A histidine sits partway along one helix of the target, a ComF family protein from Psychrilyobacter, with a tyrosine, a lysine and an arginine on nearby turns. Other helices and loops complete the site considered here for a 64-residue minibinder. All structures and outcomes below come from computation, and none has been measured in an experiment.

Target sequence: MKSLNHSIIRQLFFKNSCILCPEKAHDNLHYMCYNCHKSLRDTGNLKRFNDIYYLWNYDEKLKKIIEEYKFKNKLYIGELLFGLIGEELDKLIKKEKIDGIIPIPVSHKRLMERGFNQVEELLKFGGYSYIKTSRIKETNHMYELLNSEARRKNIKSAFKIERLKGLKKVLIIDDIITTGSTMKEFITEIKNNNDTIKIVVFTLALSKTAKKINLKMR

Starting binder sequence: MEQISANMLRLSEGDDYLYYSLRSDRIYPFARGEVLSRLYRRLREALAGFPGAEERLARVDAQR

The starting design, which cannot be placed reliably on the target, is the first running best. Each variant is built on the running best and compared with it. Mutations always refer to the binder.

True or false: relative to the running best, would S21Y with I27L favor predicted binding?

Result: False; the pair is predicted to disfavor it. The mutations put an aromatic ring on the binder's third strand and reshape a hydrophobic side chain on its fourth. Neither design settles on the target, so there are no dependable contacts to explain the decline. The starting design stays.

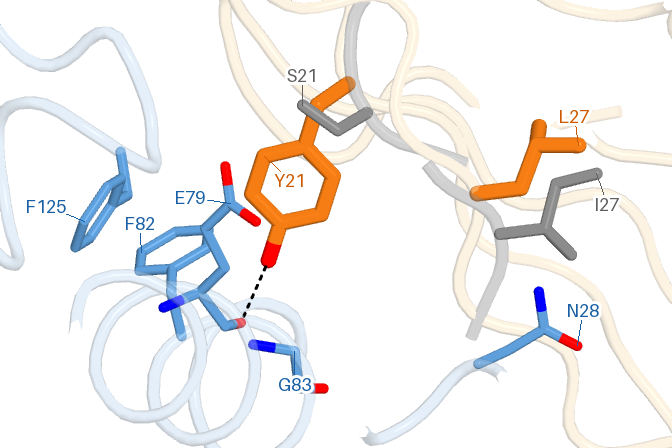
S21Y and I27L near target Asn28, Glu79, Phe82 and Phe125, with old side chains in gray, new ones in orange and target residues in blue. Each close-up shows one of several predicted models, with close polar atoms joined by dashes; the description keeps to bonds found in a majority of the models.

Can the variant with E2K and D16A out-bind the running best in the model?

Result: Yes, it can, by a wide predicted margin. The binder now takes a definite position, with Lys2 on its first strand forming a salt bridge to target Glu87. The original glutamate would probably have been repelled there. Ala16, on the third strand, makes no lasting contact, though losing an acid could help indirectly, and the credit cannot be divided. Both mutations are carried forward.

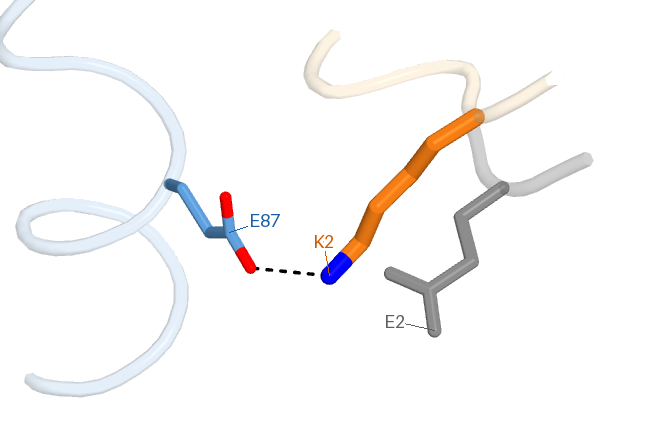
E2K beside target Glu87.

Is P29L expected to increase the affinity of the binder for the target?

Result: Yes, an increase is expected. Pro29, on the binder's fourth strand, rests against target Asp27 and His30 and makes a backbone hydrogen bond to His30. Leu29 only grazes that loop, and the gains appear elsewhere: binder Asp15 forms salt bridges with target Lys38 and Arg41, and binder Tyr19 hydrogen-bonds to target His37. Contacts with target Phe125 and Tyr76 are lost. Proline suits strands poorly, so replacing it may let the sheet seat itself better. P29L is kept.

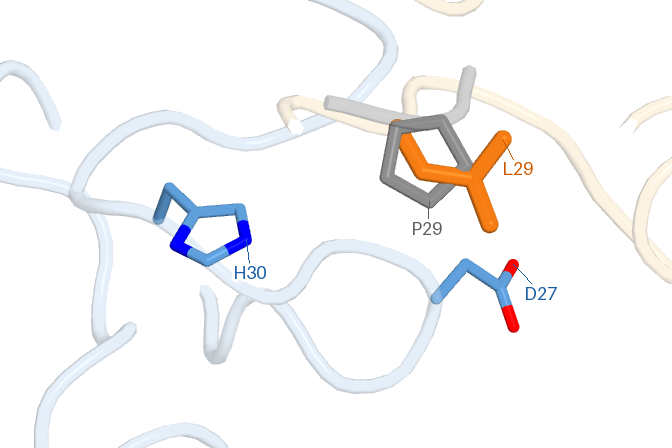
P29L beside target Asp27 and His30.

Does A6K with Y17L damage predicted binding to the target?

Result: It does; predicted binding suffers badly. In the running best, Ala6 in a binder loop makes a backbone-to-backbone hydrogen bond with target Gly126 and touches Gly127. Binder Tyr17, on the third strand, lies against target His37 and Arg41. The variant has no reliable placement, and this comparison alone cannot say which mutation is responsible. Neither is kept.

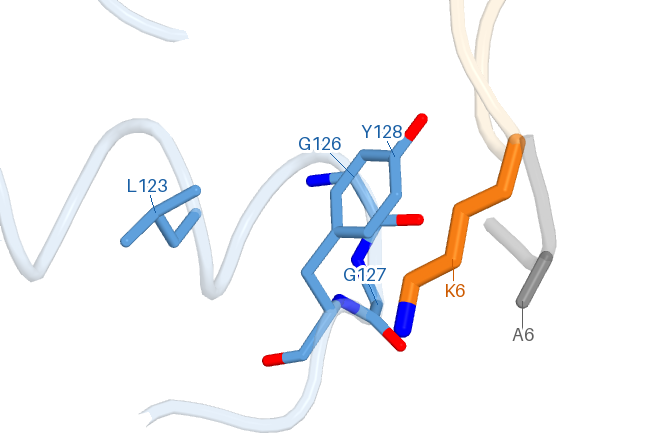
A6K, laid onto the earlier design's pose, near target Leu123, Gly126, Gly127 and Tyr128.

Good or bad for predicted binding: F30S?

Result: Bad, and by a lot. Binder Phe30, on the fourth strand, nestles among target Asn28, Met32, Tyr34, His37 and Leu80. Serine keeps only Tyr34 from that group and adds a hydrogen bond to target Arg41. The binder's Asp15 salt bridges and the contact between its Tyr17 and target His37 also vanish, while contacts return near target Tyr76 and Phe125. A small polar side chain apparently cannot fill this largely hydrophobic patch, and the binder shifts. Phe30 stays.

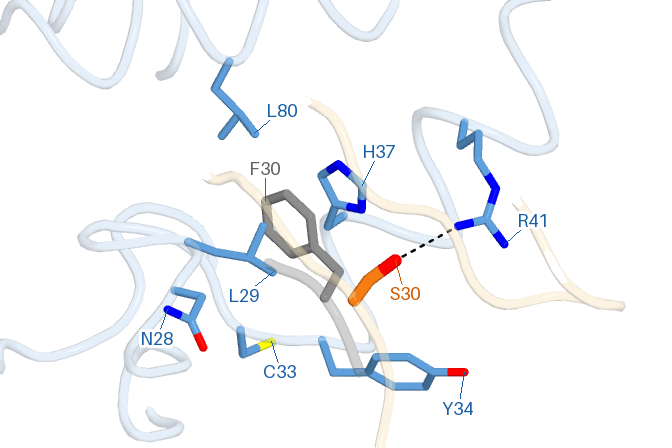
F30S with target Asn28, Tyr34, His37, Arg41 and Leu80.

True or false: relative to the running best, would A6K with R23Y favor predicted binding?

Result: False; predicted binding is about the same. Binder Lys6 holds target Gly126 and Gly127 just as alanine does, which makes sense for a hydrogen bond that uses only backbone atoms. In another binder loop, Tyr23 leans on target Phe125 where Arg23 leaned on Lys124, and binder Ser21 loses touch with target Glu79. The exchange brings no evident advantage and is not adopted.

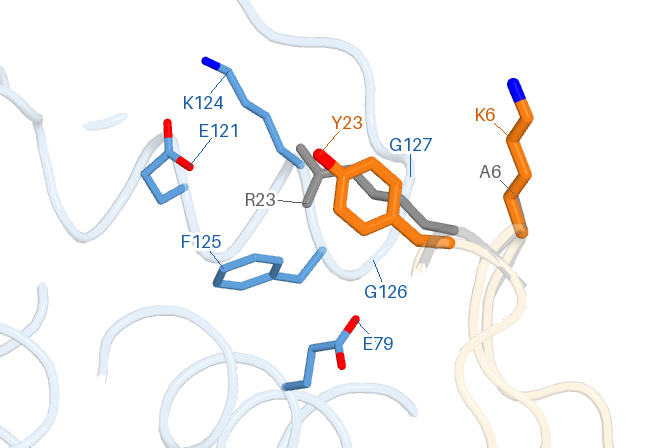
A6K and R23Y near target Glu79, Lys124, Phe125, Gly126 and Gly127.

Can the Y17L variant out-bind the running best in the model?

Result: No, it is predicted to fall far short. With leucine replacing the binder tyrosine that lies against target His37 and Arg41, the complex no longer has a dependable arrangement. This mutation alone is therefore enough to account for the earlier decline with A6K. A flat aromatic ring probably suits the histidine ring and the arginine's planar tip better than a branched aliphatic group does. Tyr17 stays.

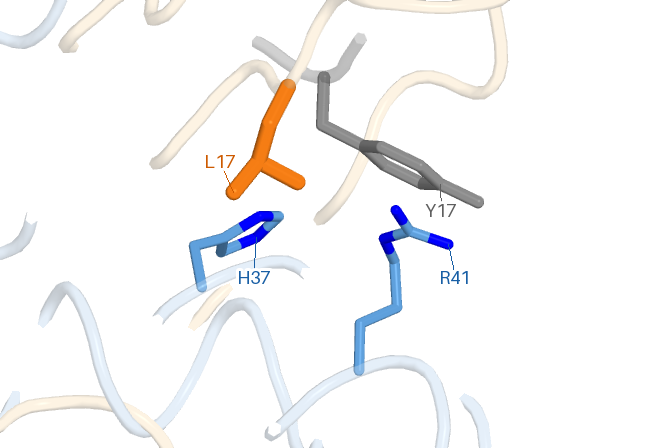
Y17L, laid onto the earlier design's pose, with target His37 and Arg41.

Is D25N with S37E expected to increase the binder's affinity for the target?

Result: Yes, an increase is expected. Neither position 25, on the binder's fourth strand, nor position 37, in its helix, keeps up a contact with the target before or after. Elsewhere, binder Arg10 moves close to the like-charged target Arg41, the salt bridge from binder Asp15 to Arg41 drops out, and contacts with target Glu79 and Lys124 are lost. These changes do not explain the gain, which may arise within the binder's own fold. Both mutations are carried forward.

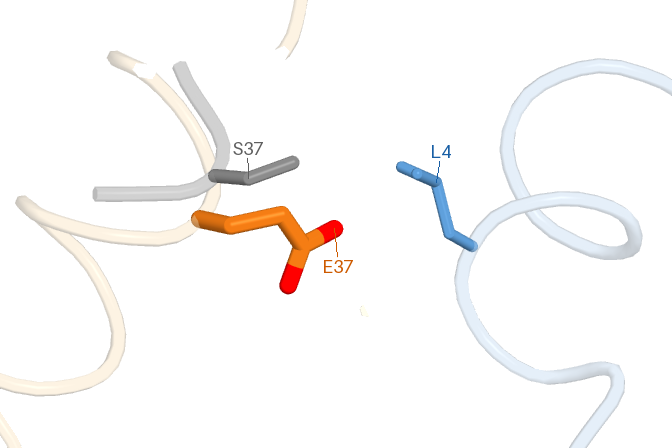
S37E shown with target Leu4.

On this new running best, does A6K with R23Y damage predicted binding?

Result: It doesn't; predicted binding is stable. Binder Lys6 again preserves the backbone bond to target Gly126. Binder Arg23 now merely brushes target Lys124 and Phe125, and Tyr23 merely brushes Glu79, so little seems to be at stake there. Target Arg41 regains binder Asp15 and parts from binder Arg10, without a net benefit. The running best is unchanged.

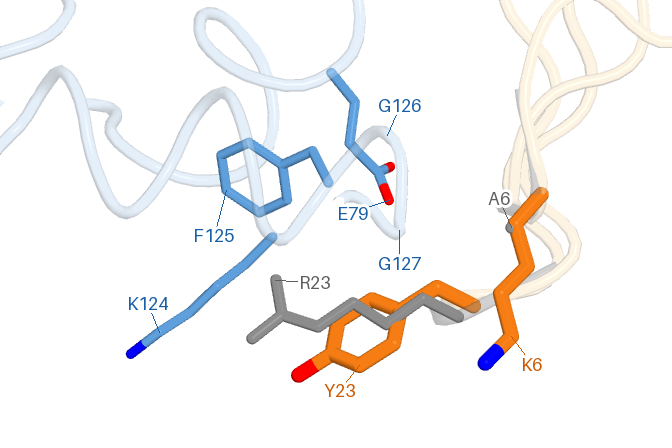
A6K and R23Y with target Glu79, Lys124, Phe125, Gly126 and Gly127.

Good or bad for predicted binding: A6K with Y17L on the current running best?

Result: Very bad. Binder Tyr17 here both lies against target His37 and Arg41 and hydrogen-bonds to Arg41. Leu17 still touches the arginine but loses that bond and the histidine. Binder Lys6 keeps the contacts alanine had, which points again to the missing tyrosine. A new backbone hydrogen bond between binder Asp15 and target Arg41 does not compensate, and the variant is dropped.

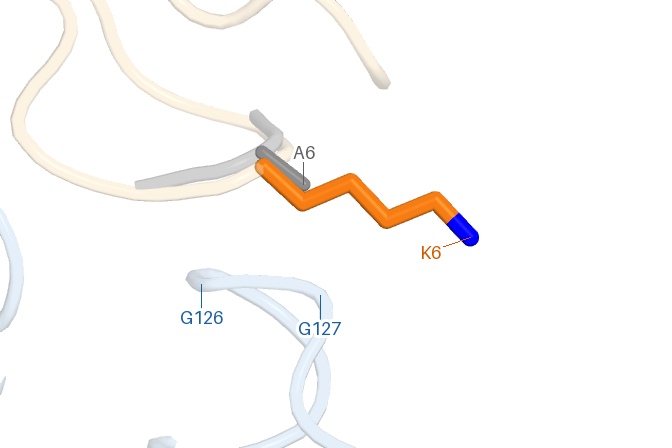
A6K beside target Gly126 and Gly127.

True or false: relative to the running best, would A6K with A48R favor predicted binding?

Result: False; predicted binding is essentially unaffected. Position 48 lies in the binder's helix and stays clear of the target as either alanine or arginine. Binder Lys6 retains the contacts with target Gly126 and Gly127. Neither added positive charge finds a partner, and neither is kept.

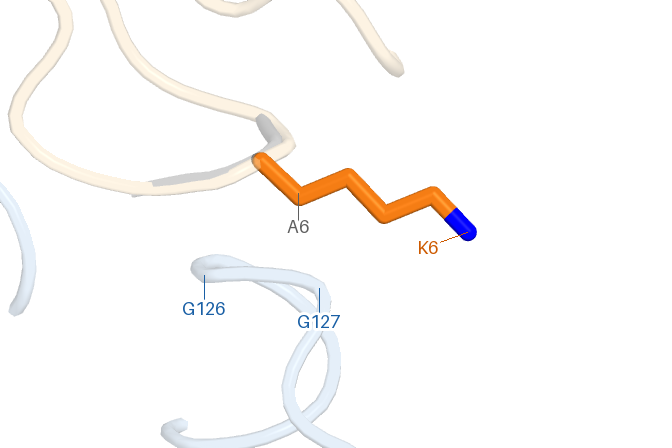
A6K near target Gly126 and Gly127.

Can the variant with A6K alone out-bind the running best in the model?

Result: No, the prediction is a tie. The bond to target Gly126 and the contact with Gly127 persist, supporting the idea that binder position 6 works through its backbone. Target Arg41 once more swaps the nearby binder Arg10 for a salt bridge with binder Asp15, so that swap seems to matter little. Ala6 stays.

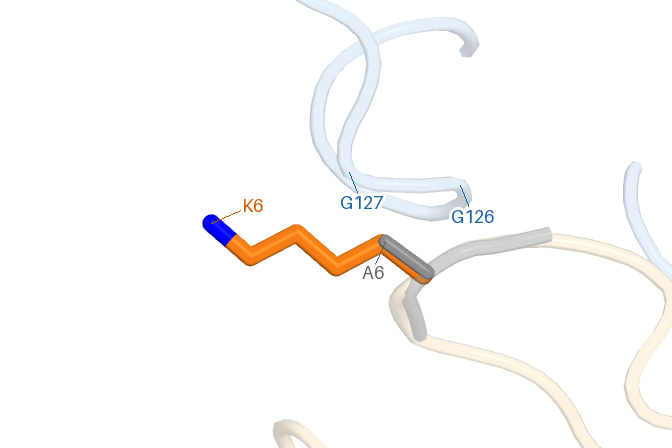
A6K with target Gly126 and Gly127.

Is Y17W with F30L expected to increase the binder's affinity for the target?

Result: No; a large decrease is expected. Binder Trp17 touches target Arg41 but lacks tyrosine's hydrogen bond and its contact with His37. Binder Leu30 reaches only target Tyr34, whereas phenylalanine also meets His30, Met32, His37 and Leu80. The salt bridge from binder Asp15 to target Lys38 breaks, and binder Tyr19 gains a hydrogen bond to the backbone of target Gly83. Shape seems to matter beyond being aromatic or hydrophobic, although the blame cannot be divided. Both mutations are discarded.

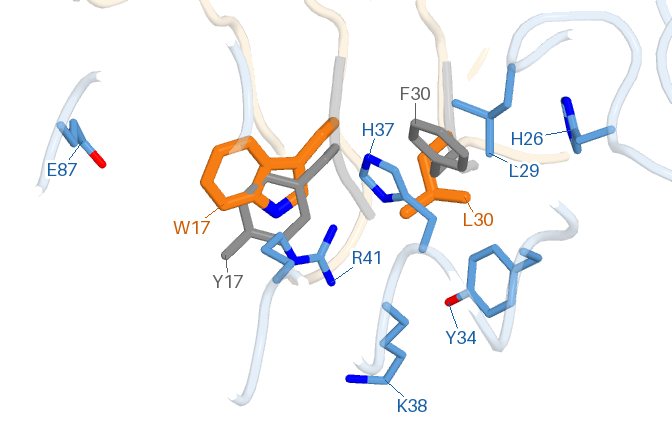
Y17W and F30L with target Tyr34, His37, Lys38 and Arg41.

Does R32D with E37S damage predicted binding to the target?

Result: It does; predicted binding suffers heavily. Arg32, in a binder loop, only skims target Tyr34, and Asp32 makes no lasting contact. Binder position 37 returns to serine and remains off the interface. The backbone hydrogen bond that binder Leu29 makes to target His30 in the running best is lost, perhaps because the charge reversal disturbs the end of the fourth strand. The contacts only partly explain so large a drop, and either mutation could contribute. Neither is kept.

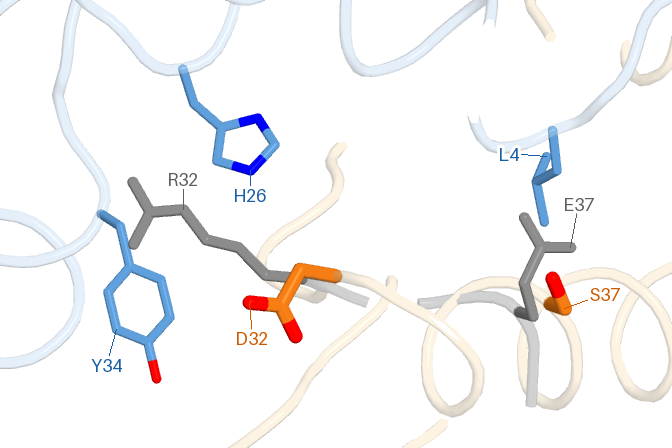
R32D and E37S with target Leu4, His26 and Tyr34.

Good or bad for predicted binding: K2R with F30S?

Result: Decidedly bad. The running best pairs binder Lys2 with target Glu87 and seats binder Phe30 in the patch around target Met32, Tyr34 and Leu80, but the variant cannot be positioned with confidence. Arginine preserves the positive charge, while serine removes the ring and was already very costly alone. F30S is thus the likelier cause, and the effect of K2R remains unknown. The running best stands.

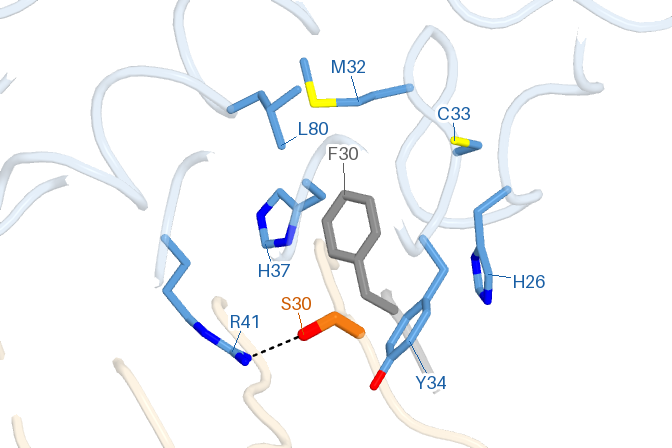
F30S with target Met32, Tyr34, His37, Arg41 and Leu80.

True or false: relative to the running best, would D15S with F30K favor predicted binding?

Result: False; the pair is predicted to disfavor it strongly, and the model finds no settled complex. Serine removes the loop charge with which binder Asp15 pairs with target Lys38. Lysine puts a charge where binder Phe30 meets hydrophobic side chains, on a part of the target that is already basic. Either could plausibly hurt, and the variant is set aside.

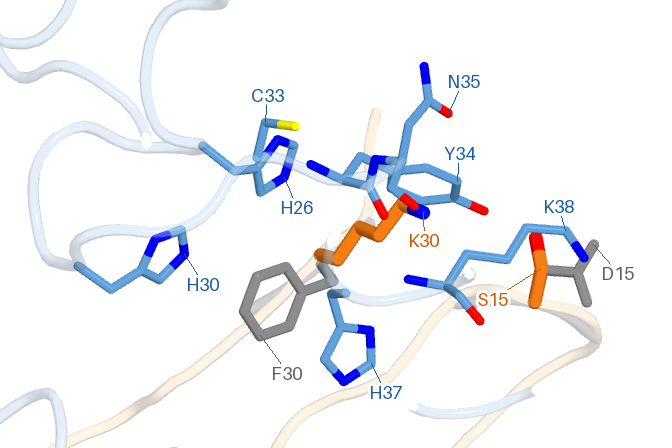
F30K and D15S, laid onto the earlier design's pose, with target His30, Tyr34, His37 and Lys38.

Can the A6Q variant out-bind the running best in the model?

Result: No, it ties in the prediction. Glutamine at binder position 6 keeps the backbone bond to target Gly126 and the contact with Gly127, as alanine and lysine do. The longer polar side chain adds no new partner, and Ala6 stays.

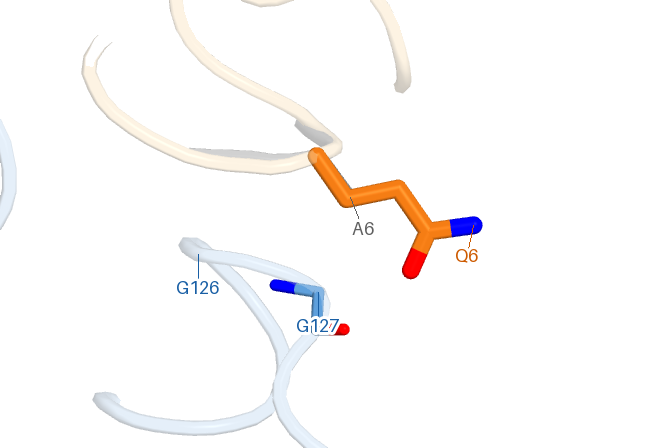
A6Q beside target Gly126 and Gly127.

The best design overall carries E2K, D16A, D25N, P29L and S37E. It has a confidently modelled interface and is predicted to bind far better than the starting design.

Final binder sequence: MKQISANMLRLSEGDAYLYYSLRSNRIYLFARGEVLERLYRRLREALAGFPGAEERLARVDAQR

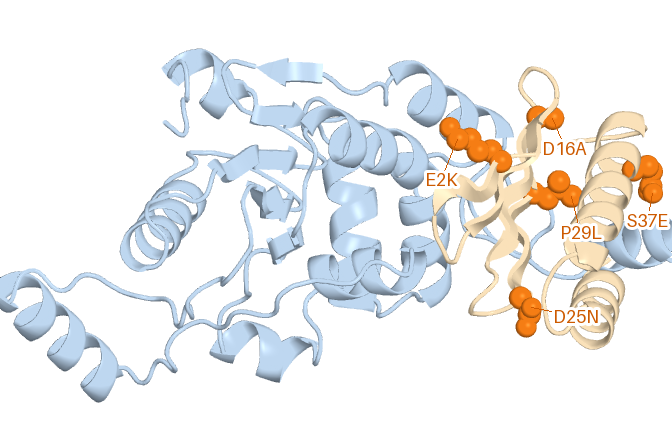
The whole final complex, with the target in pale blue, the binder in pale orange and side chains that differ from the start as orange spheres.

For this target, the predictions favor a binder sheet that presents aromatic rings on either side of target His37. Binder position 30 is best served by phenylalanine, which reaches target His30, Met32, Tyr34, His37 and Leu80. Position 17 is best served by tyrosine, which covers target His37 and Arg41 and hydrogen-bonds to the arginine. Serine at 30 and leucine at 17 are each very costly alone, and every paired variant that replaces either ring also fares poorly.

Around these rings, the favored design matches charges: binder Lys2 and Arg10 pair with target Glu87, and binder Asp15 pairs with target Lys38, though none of these was changed in isolation. Binder Tyr19 contacts target His37, Leu80 and Gly83, while binder Ser21, Ser24 and Tyr28 hydrogen-bond to target Glu79. Binder residues 5 to 7 grip the backbone around target Gly126, with position 6 accepting alanine, lysine or glutamine about equally.

The predictions also favor leucine over proline at binder position 29, retaining Asn25 with Glu37, and avoiding the combination of Asp32 and Ser37. They give no reward for larger side chains at binder positions 6, 23 or 48 in the variants tried.